The binder covers a mostly helical surface of a VapC family toxin, from a type II toxin-antitoxin system of a Methylobacteriaceae bacterium. Acidic side chains lie among leucines and other nonpolar groups there, and a short loop adjoins the helices.

Target sequence: MIGIDTNILLRYLLADDAGQSPKAKRLIDGTCTPESPALINAIVLAETYWYLALRRRVPKSEIIDAFDVLLSHPNLRIDERDAALNALAAFEEGSAGFVDYFIACINTERNSIKTLTYDRKAARHSAFALFEQES

Starting binder, a minibinder of 83 residues: MSNKEVQDALAAEYLRRNPGAEILRKLGLFKLPNGISVFLGVARKEGKKRFFFFAVDRDNRVRASADASTRAEVFDKLQEALR

Folding the sequences together gives this model.
Amino acid sequence: MIGIDTNILLRYLLADDAGQSPKAKRLIDGTCTPESPALINAIVLAETYWYLALRRRVPKSEIIDAFDVLLSHPNLRIDERDAALNALAAFEEGSAGFVDYFIACINTERNSIKTLTYDRKAARHSAFALFEQES
Amino acid sequence: MSNKEVQDALAAEYLRRNPGAEILRKLGLFKLPNGISVFLGVARKEGKKRFFFFAVDRDNRVRASADASTRAEVFDKLQEALR
């Protein structure tokens, strides 16, 4: 089992480099198998989101479709996969970023009651609680 | 058949199996080293979003398929089918 860094994953998702993108596609779709998958860890997943959302300004719906491809790909092993799936569902329905939900979903998998946040958009989701709000 | 023609045929097969459904997205066709190909898609069925797959052999015959209301459920079913 080999690891995939963010640059390889972006070449695969964006198909934007004539030299590197075909190589990434052959690796992920051809060389890797369900029995010998490529590993994508949580850091790579978060970095991929930030690049697509903040640097490339990719629309939210297209980010969701890209992550559906990653999380469903037979040849990829996704670290924190269940947390990522729950975070993607929350991202689709909510107004905070994917990584905000991913943090909270990872924490929930580790038996956290709540994830504290200053972000009012994130706090709308039941896995968060707004920190230092007085009423 | 081209990749696109296979995807279109499998999307049509989903519609035949699920009268009144509507294809929302075709997520892709993934060719595996063992000769199985997997088509992933999203549909609306009975007013609700459904995630679905078809696993097909080299002759494009359906070897397994499922749909579900959640990503997690359909992707788990896909992993079981590829085992």
């Amino acid at each position: 089992m080999i690891g995939i860094d963010t640059n390889i994953l972006l070449r695969y998702l964006l198909a934007d480099d004539a030299g590197q993108s075909p190589k990434a596609k052959r690796l992920i779709d051809g060389t890797c198998t369900p029995e010998s998958p490529a590993l994508i860890n949580a850091i790579v997943l978060a970095e991929t989101y930030w690049y697509l959302a903040l640097r490339r300004r990719v629309p939210k719906s297209e980010i969701i479709d890209a992550f559906d491809v990653l999380l469903s790909h037979p040849n990829l092993r996704i670290d924190e996969r269940d947390a990522a799936l729950n975070a993607l569902a929350a991202f689709e329905e909510g107004s905070a970023g994917f990584v905000d939900y991913f943090i909270a979903c990872i924490n929930t998998e580790r038996n956290s009651i709540k994830t504290l946040t200053y972000d009012r958009k994130a706090a709308r989701h039941s896995a968060f609680a707004l920190f230092e709000q007085e009423s | 058949m081209s990749n696109k023609e296979v995807q279109d045929a499998l999307a049509a097969e989903y519609l035949r199996r699920n009268p009144g459904a509507e294809i929302l997205r075709k997520l892709g066709l993934f060719k595996l080293p063992n000769g199985i190909s997997v088509f992933l898609g999203v549909a609306r069925k009975e007013g609700k979003k459904r995630f679905f797959f078809f696993a097909v052999d080299r002759d494009n015959r359906v070897r397994a398929s499922a749909d579900a209301s959640t990503r997690a459920e359909v992707f788990d079913k896909l992993q079981e089918a590829l085992r």

All complexes described here are models, and the binding outcomes drawn from them are predictions, not measurements. Each mutant carries substitutions in the binder and is compared with the baseline, the best design up to that point. The first baseline is the starting binder, which cannot be placed reliably on the target.

## Mutant 1: a loop and the second helix

The substitutions are p.Pro33Met in a loop, with p.Ala72Lys and p.Phe75Asp in the second helix. None of the original residues has known contacts. The mutant scores below the baseline. Its placement is also uncertain, so the loss cannot be traced to either new charge or to the methionine.

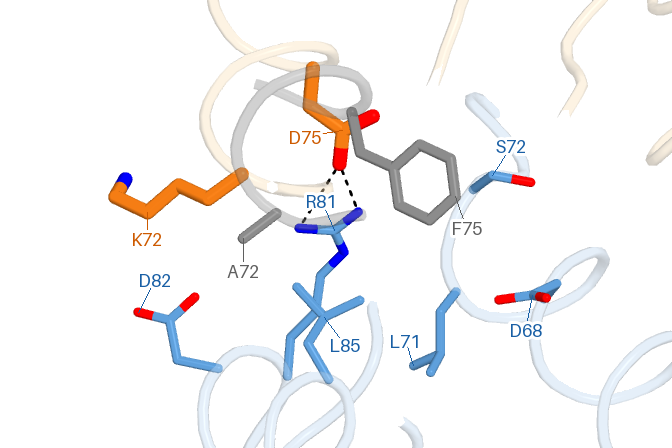
p.Phe75Asp and p.Ala72Lys near target Asp68, Leu71, Ser72, Arg81, Asp82 and Leu85, with old side chains gray, new ones orange and target residues blue. In every panel, a dashed line is a polar contact in that particular model; the discussion ignores those that don't recur across predictions.

## Mutant 2: position 71

In the second helix, p.Arg71Lys exchanges one positive side chain, its partners unknown, for another. Computed binding goes down. Lysine offers fewer hydrogen-bond donors than arginine, but without a dependable model that explanation is only a guess.

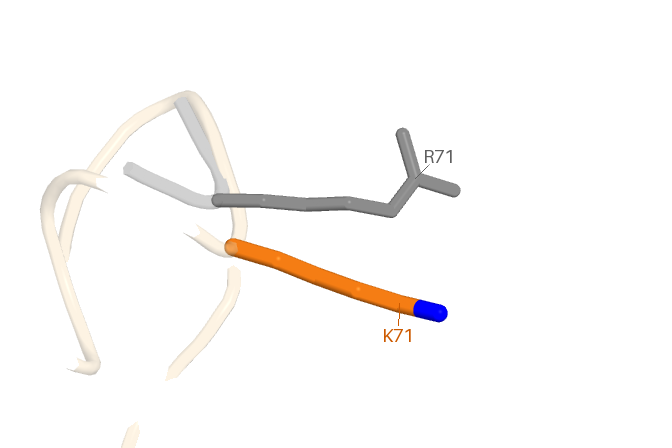
p.Arg71Lys, with the old binder laid onto the new pose and no target residue close enough to draw.

## Mutant 3: three leucines

Here p.Val62Leu alters a loop, while p.Val74Leu and p.Phe75Leu alter the second helix, all at sites with no established contacts. The combination scores below the baseline. The complex remains ill defined, leaving the part played by each leucine unknown.

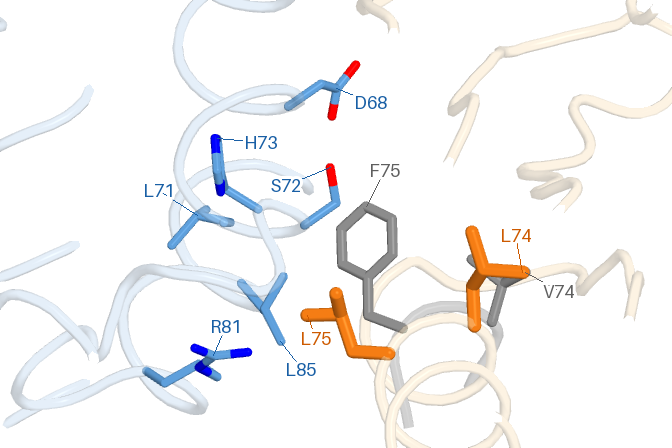
p.Phe75Leu and p.Val74Leu, with target Asp68, Leu71, Ser72, His73, Arg81 and Leu85.

## Mutant 4: position 31

With p.Lys31Tyr, an aromatic ring replaces a first-strand lysine that has no assigned partner. Computed binding goes down, and no trustworthy interface emerges to show why.

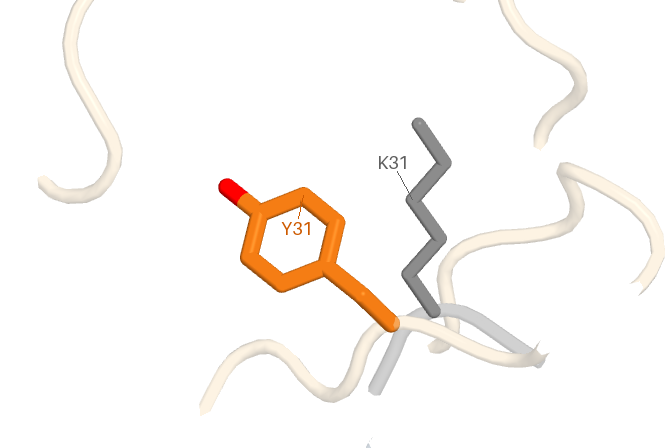
p.Lys31Tyr, with no target residue near enough to be shown.

## Mutant 5: two strands and a helix

This mutant combines p.Leu32Trp in the first strand, p.Leu40Thr in the second and p.Arg71Tyr in the second helix. What the old residues touch is unresolved. It scores below the baseline and is no easier to place, so the starting binder is retained.

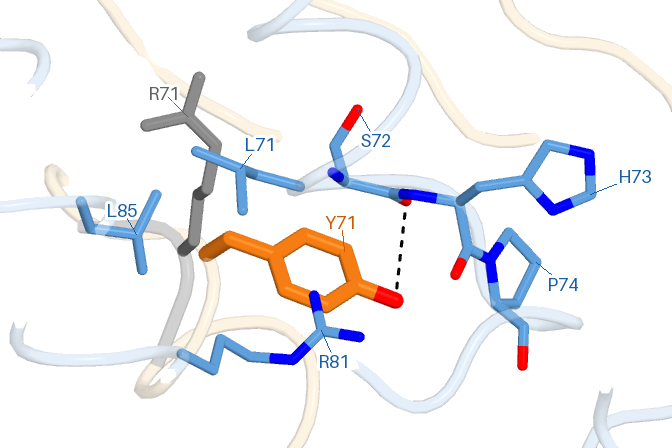
p.Arg71Tyr, with the old binder laid onto the new pose, beside target Leu71, Ser72, His73, Pro74, Arg81 and Leu85.

## Mutant 6: position 33

The single substitution p.Pro33Ala removes a loop proline whose contacts are undetermined. Computed binding goes up, and p.Pro33Ala enters the baseline.

The binder now takes a credible position, with Ala33 resting against target Gly30 and forming a main-chain hydrogen bond with target Asp29. Proline restricts the backbone and lacks an amide hydrogen, so removing it plausibly lets the loop make this bond. Methionine also removes the ring, but its effect in mutant 1 is entangled with two other changes.

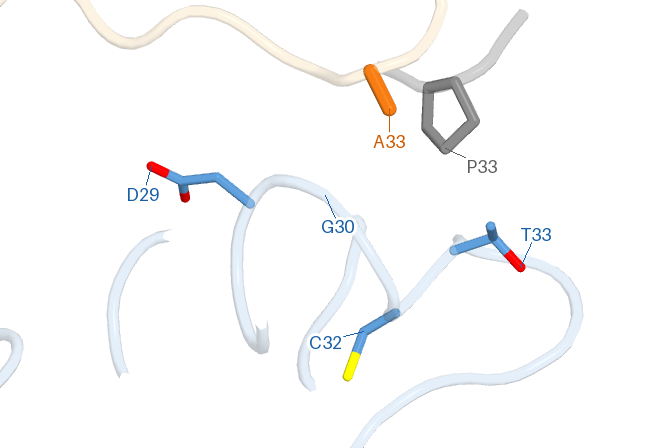
p.Pro33Ala, with target Asp29, Gly30, Cys32 and Thr33.

## Mutant 7: position 78

In the second helix, p.Leu78Val shortens a side chain that lies against target Ser72. The result scores below the baseline, and the binder's placement becomes doubtful again. Valine has less reach and, being branched near the backbone, suits a helix less well; either could contribute.

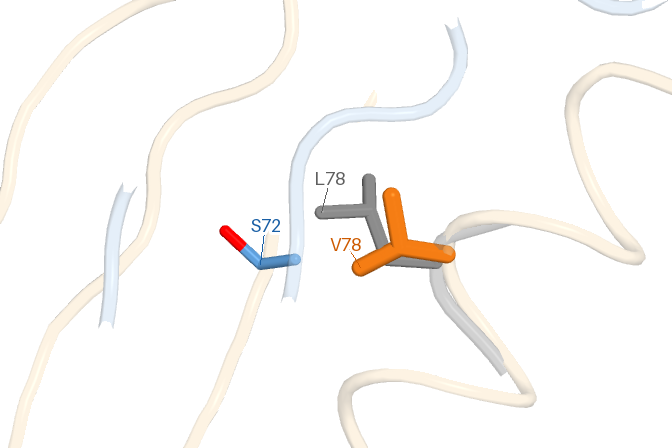
p.Leu78Val beside target Ser72.

## Mutant 8: position 75

The substitution p.Phe75Tyr adds a hydroxyl to a helical residue whose ring sits among target Asp68, Leu71, Ser72 and Leu85. Computed binding goes up sharply, and the tyrosine is carried forward.

Tyr75 keeps these contacts and adds a hydrogen bond to target Asp68. The likely advantage is that it serves both sides of a mixed site, with a ring for the leucines and a donor for the carboxylate. The aspartate and leucine tried earlier in combinations offer neither ring nor hydroxyl.

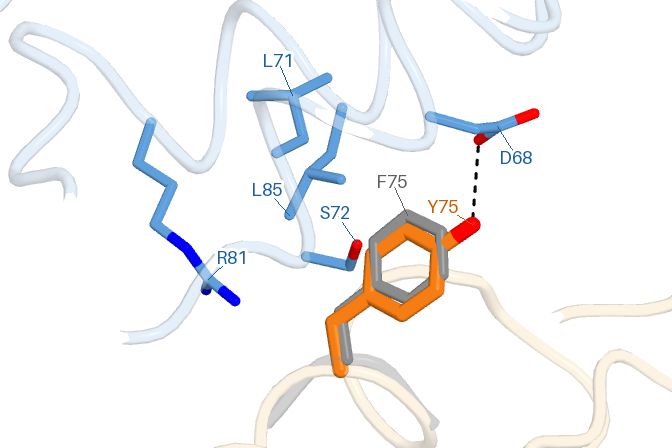
p.Phe75Tyr, with target Asp68, Leu71, Ser72, Arg81 and Leu85.

## Mutant 9: position 72

Nearby in the same helix, p.Ala72Leu enlarges a residue that only grazes target Leu85. This mutant scores far above the baseline and replaces it.

Leu72 reaches target Asp82 and Leu85, probably covering surface that alanine leaves open. The sheet's contacts shift too: binder Leu29 gains target Asp68 and Val69, and binder Phe30 gains target Ser72. Binder Arg25, Leu27 and Leu40 lose their respective links to target Glu92, Asp68 and Ser72. The improvement may therefore owe something to a resettling of the whole interface.

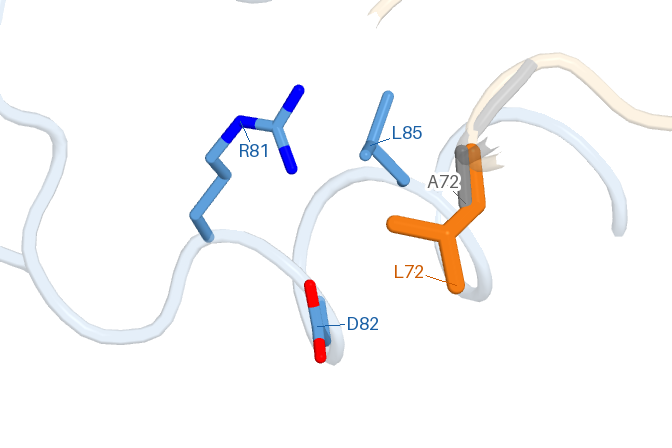
p.Ala72Leu, with target Arg81, Asp82 and Leu85.

## Mutant 10: position 79

Farther along the helix, p.Gln79Trp replaces a glutamine that hydrogen-bonds to the backbone of target Ser72 and His73 and touches target Pro74. Computed binding goes down steeply.

Trp79 keeps the bond to Ser72 and leans on His73 and Pro74, but loses the bond to His73. The binder contacts lost in mutant 9 return, while binder Leu29 leaves target Asp68 and Val69 and binder Leu40 leaves Asp68. In this background, the bulky indole seems to undo the fit gained with Leu72.

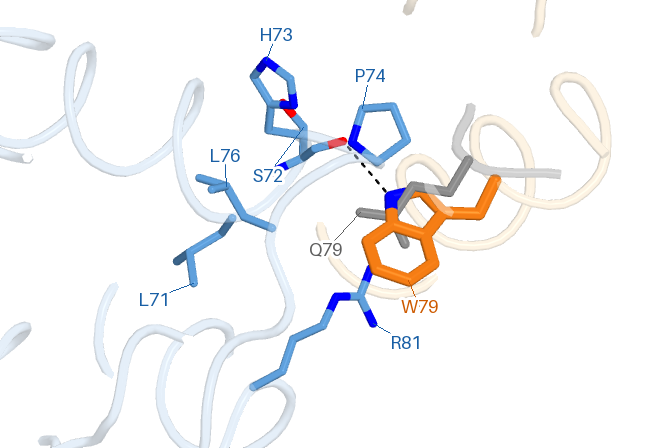
p.Gln79Trp, with target Leu71, Ser72, His73, Pro74, Leu76 and Arg81.

## Mutant 11: positions 31, 72 and 79

Now p.Gln79Trp is accompanied by p.Lys31Glu and p.Leu72Ala. In the baseline, binder Lys31 skims target Asp29, Leu72 meets target Asp82 and Leu85, and Gln79 holds the target loop and Ser72 as before. The mutant scores above the baseline, and all three substitutions are kept.

Trp79 makes the same contacts as in mutant 10. Glu31 still only skims Asp29, Ala72 lightly brushes target Arg81 and Leu85, and binder Tyr75 gains contact with target Leu71. Perhaps the helix can seat one large residue at 72 or 79 more easily than both. The charge reversal at 31 is not tested separately, however, so the credit cannot be divided.

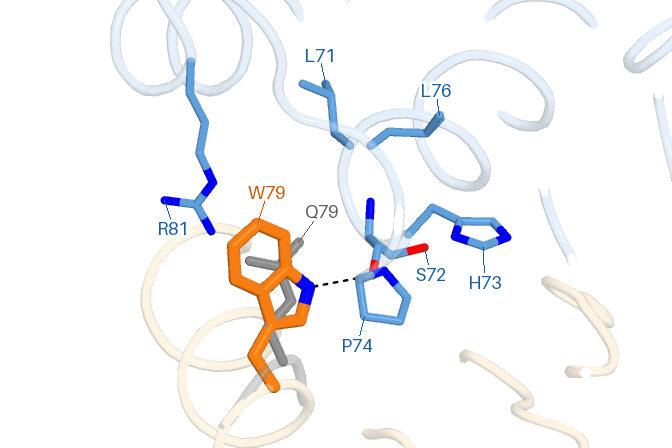
p.Gln79Trp in the triple mutant, with target Leu71, Ser72, His73, Pro74, Leu76 and Arg81.

## Mutant 12: position 40

In the second strand, p.Leu40Pro replaces a leucine lying against target Asp68. It scores far below the baseline, and the complex can no longer be modeled with confidence. Proline cannot donate the backbone hydrogen bond a strand normally supplies, so a disturbed sheet is a likely cause.

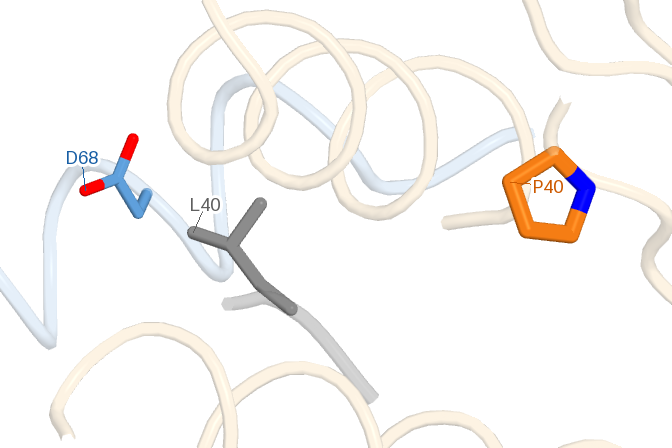
p.Leu40Pro, with the mutant laid onto the earlier design's pose beside target Asp68.

## Mutant 13: the first strand

The substitutions are p.Arg25Gln, p.Gly28Asn and p.Leu32Phe. Binder Arg25 forms salt bridges with target Asp65 and Asp68, Gly28 is marginally in touch with target Val69, and Leu32 rests on target Pro74. Computed binding goes down by a wide margin.

Gln25 retains only a faint contact with Asp65, while Asn28 and Phe32 keep their predecessors' partners. Binder Ala33 loses its bond to target Asp29, and binder Arg71 and Leu82 part from target Leu85 and Pro74, respectively. Removing a positive charge beside two aspartates is a plausible cost, though the other substitutions may share the blame.

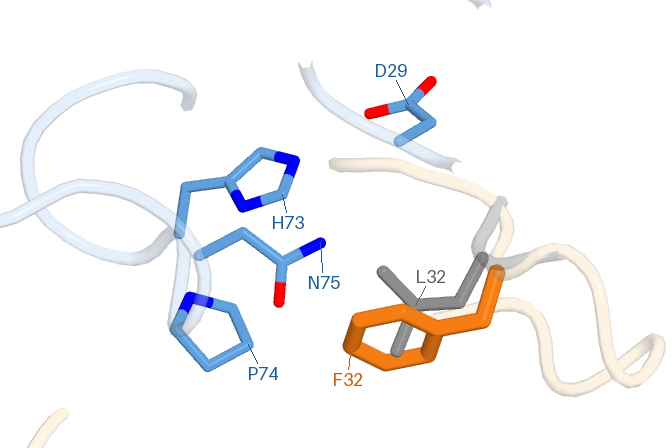
p.Leu32Phe, with target Asp29, His73, Pro74 and Asn75.

## Mutant 14: positions 29, 40 and 78

This mutant joins p.Leu29Asn and p.Leu40Met in the sheet with p.Leu78Glu in the helix. Leu29 covers target Asp68 and Val69, Leu40 touches Asp68, and Leu78 now just reaches target Ser72. Together they score below the baseline.

Asn29 keeps only a glancing contact with Val69, Met40 shifts to Val69 and Ser72, and Glu78 presses against Ser72. Binder Leu27 also loses target Asp65. Reduced nonpolar cover, or an added negative charge near an acidic surface, could outweigh the new contacts.

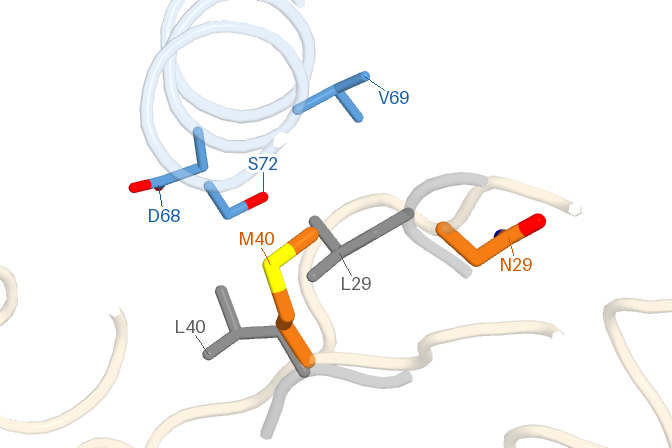
p.Leu40Met and p.Leu29Asn, with target Asp68, Val69 and Ser72.

## Mutant 15: positions 27, 32 and 75

Here p.Leu27Ile and p.Leu32Met change first-strand residues touching target Asp65 and Pro74, respectively. Alongside them, p.Tyr75Phe changes the residue that hydrogen-bonds to target Asp68 and contacts Leu71, Ser72 and Leu85. Computed binding goes down markedly.

Phe75 occupies the same site without the hydrogen bond. Ile27 adds a contact with Asp68, and Met32 stays on Pro74. Binder Leu29 and Phe30 lose contacts, while binder Ala33 and Leu40 gain some. Mutant 8 makes the missing hydroxyl the leading suspect, although it is not isolated here.

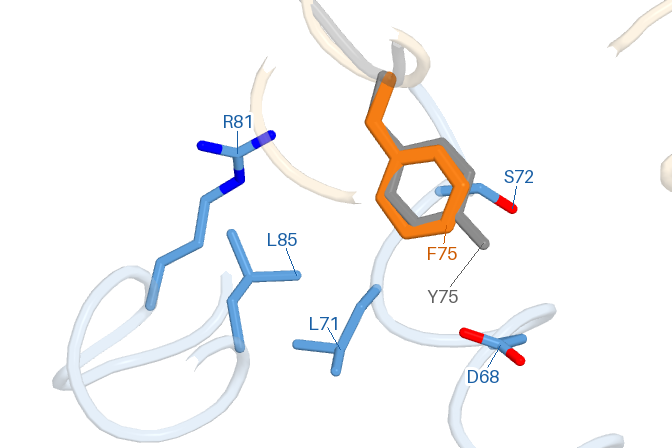
p.Tyr75Phe, with target Asp68, Leu71, Ser72, Arg81 and Leu85.

## Mutant 16: the charge at 71

The substitution p.Arg71Asp reverses the charge of a helical residue that forms salt bridges with target Asp68 and Glu92 and lies along target Leu85 and Leu88. The mutant scores far below the baseline and has no reliable placement. Aspartate is probably repelled by the carboxylates and too short to cover the leucines. Since lysine also lowers computed binding in the starting binder, arginine's shape may matter as well as its charge.

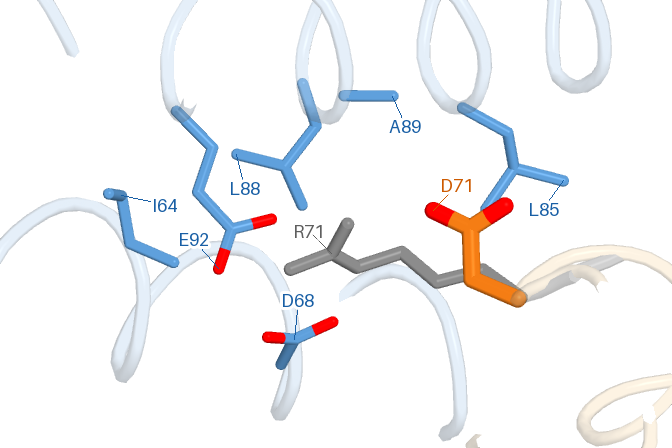
p.Arg71Asp, with the mutant laid onto the earlier design's pose, near target Ile64, Asp68, Leu85, Leu88, Ala89 and Glu92.

## What the target wants from a binder

The best design is mutant 11, which carries p.Lys31Glu, p.Pro33Ala, p.Phe75Tyr and p.Gln79Trp. It scores far above the starting binder and has a confidently modeled interface.

Final sequence: MSNKEVQDALAAEYLRRNPGAEILRKLGLFELANGISVFLGVARKEGKKRFFFFAVDRDNRVRASADASTRAEVYDKLWEALR

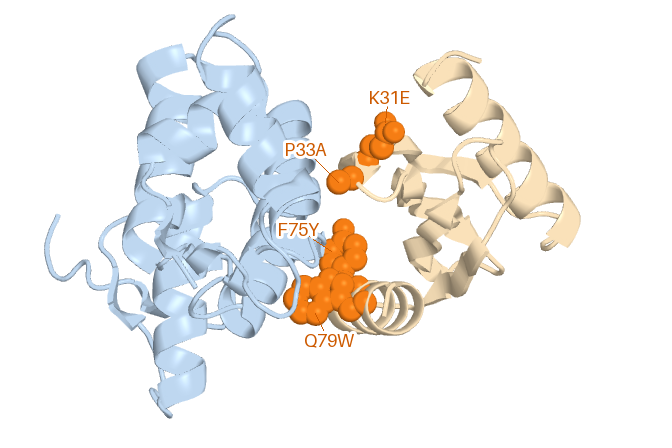
The final complex, with the target pale blue, the binder pale orange and side chains that differ from the start as orange spheres.

The predictions favor a binder that meets the target's acidic groups with positive charges and hydrogen-bond donors while covering the nonpolar surface between them. Target Asp68 is central, engaged by binder Arg25, Arg71 and Tyr75. The best single-substitution evidence supports tyrosine at 75, arginine at 71 and alanine in place of proline at 33. Salt bridges from binder Lys49 to target Glu93 and binder Asp76 to target Arg81 appear in the model but are untested.

Binder Leu27, Leu29 and Leu40 supply nonpolar cover over target Asp65, Asp68 and Val69, while binder Phe30, Leu32, Trp79 and Leu82 gather around target Pro74. Bulk depends on context: leucine at 72 is favored with Gln79, and tryptophan at 79 only alongside Ala72 and Glu31.

The predictions disfavor proline at binder positions 33 and 40, a negative charge at 71, valine at 78, and Leu72 paired with Trp79 in the background tested. More tentatively, they argue against giving up the charge at 25 or the leucine at 29.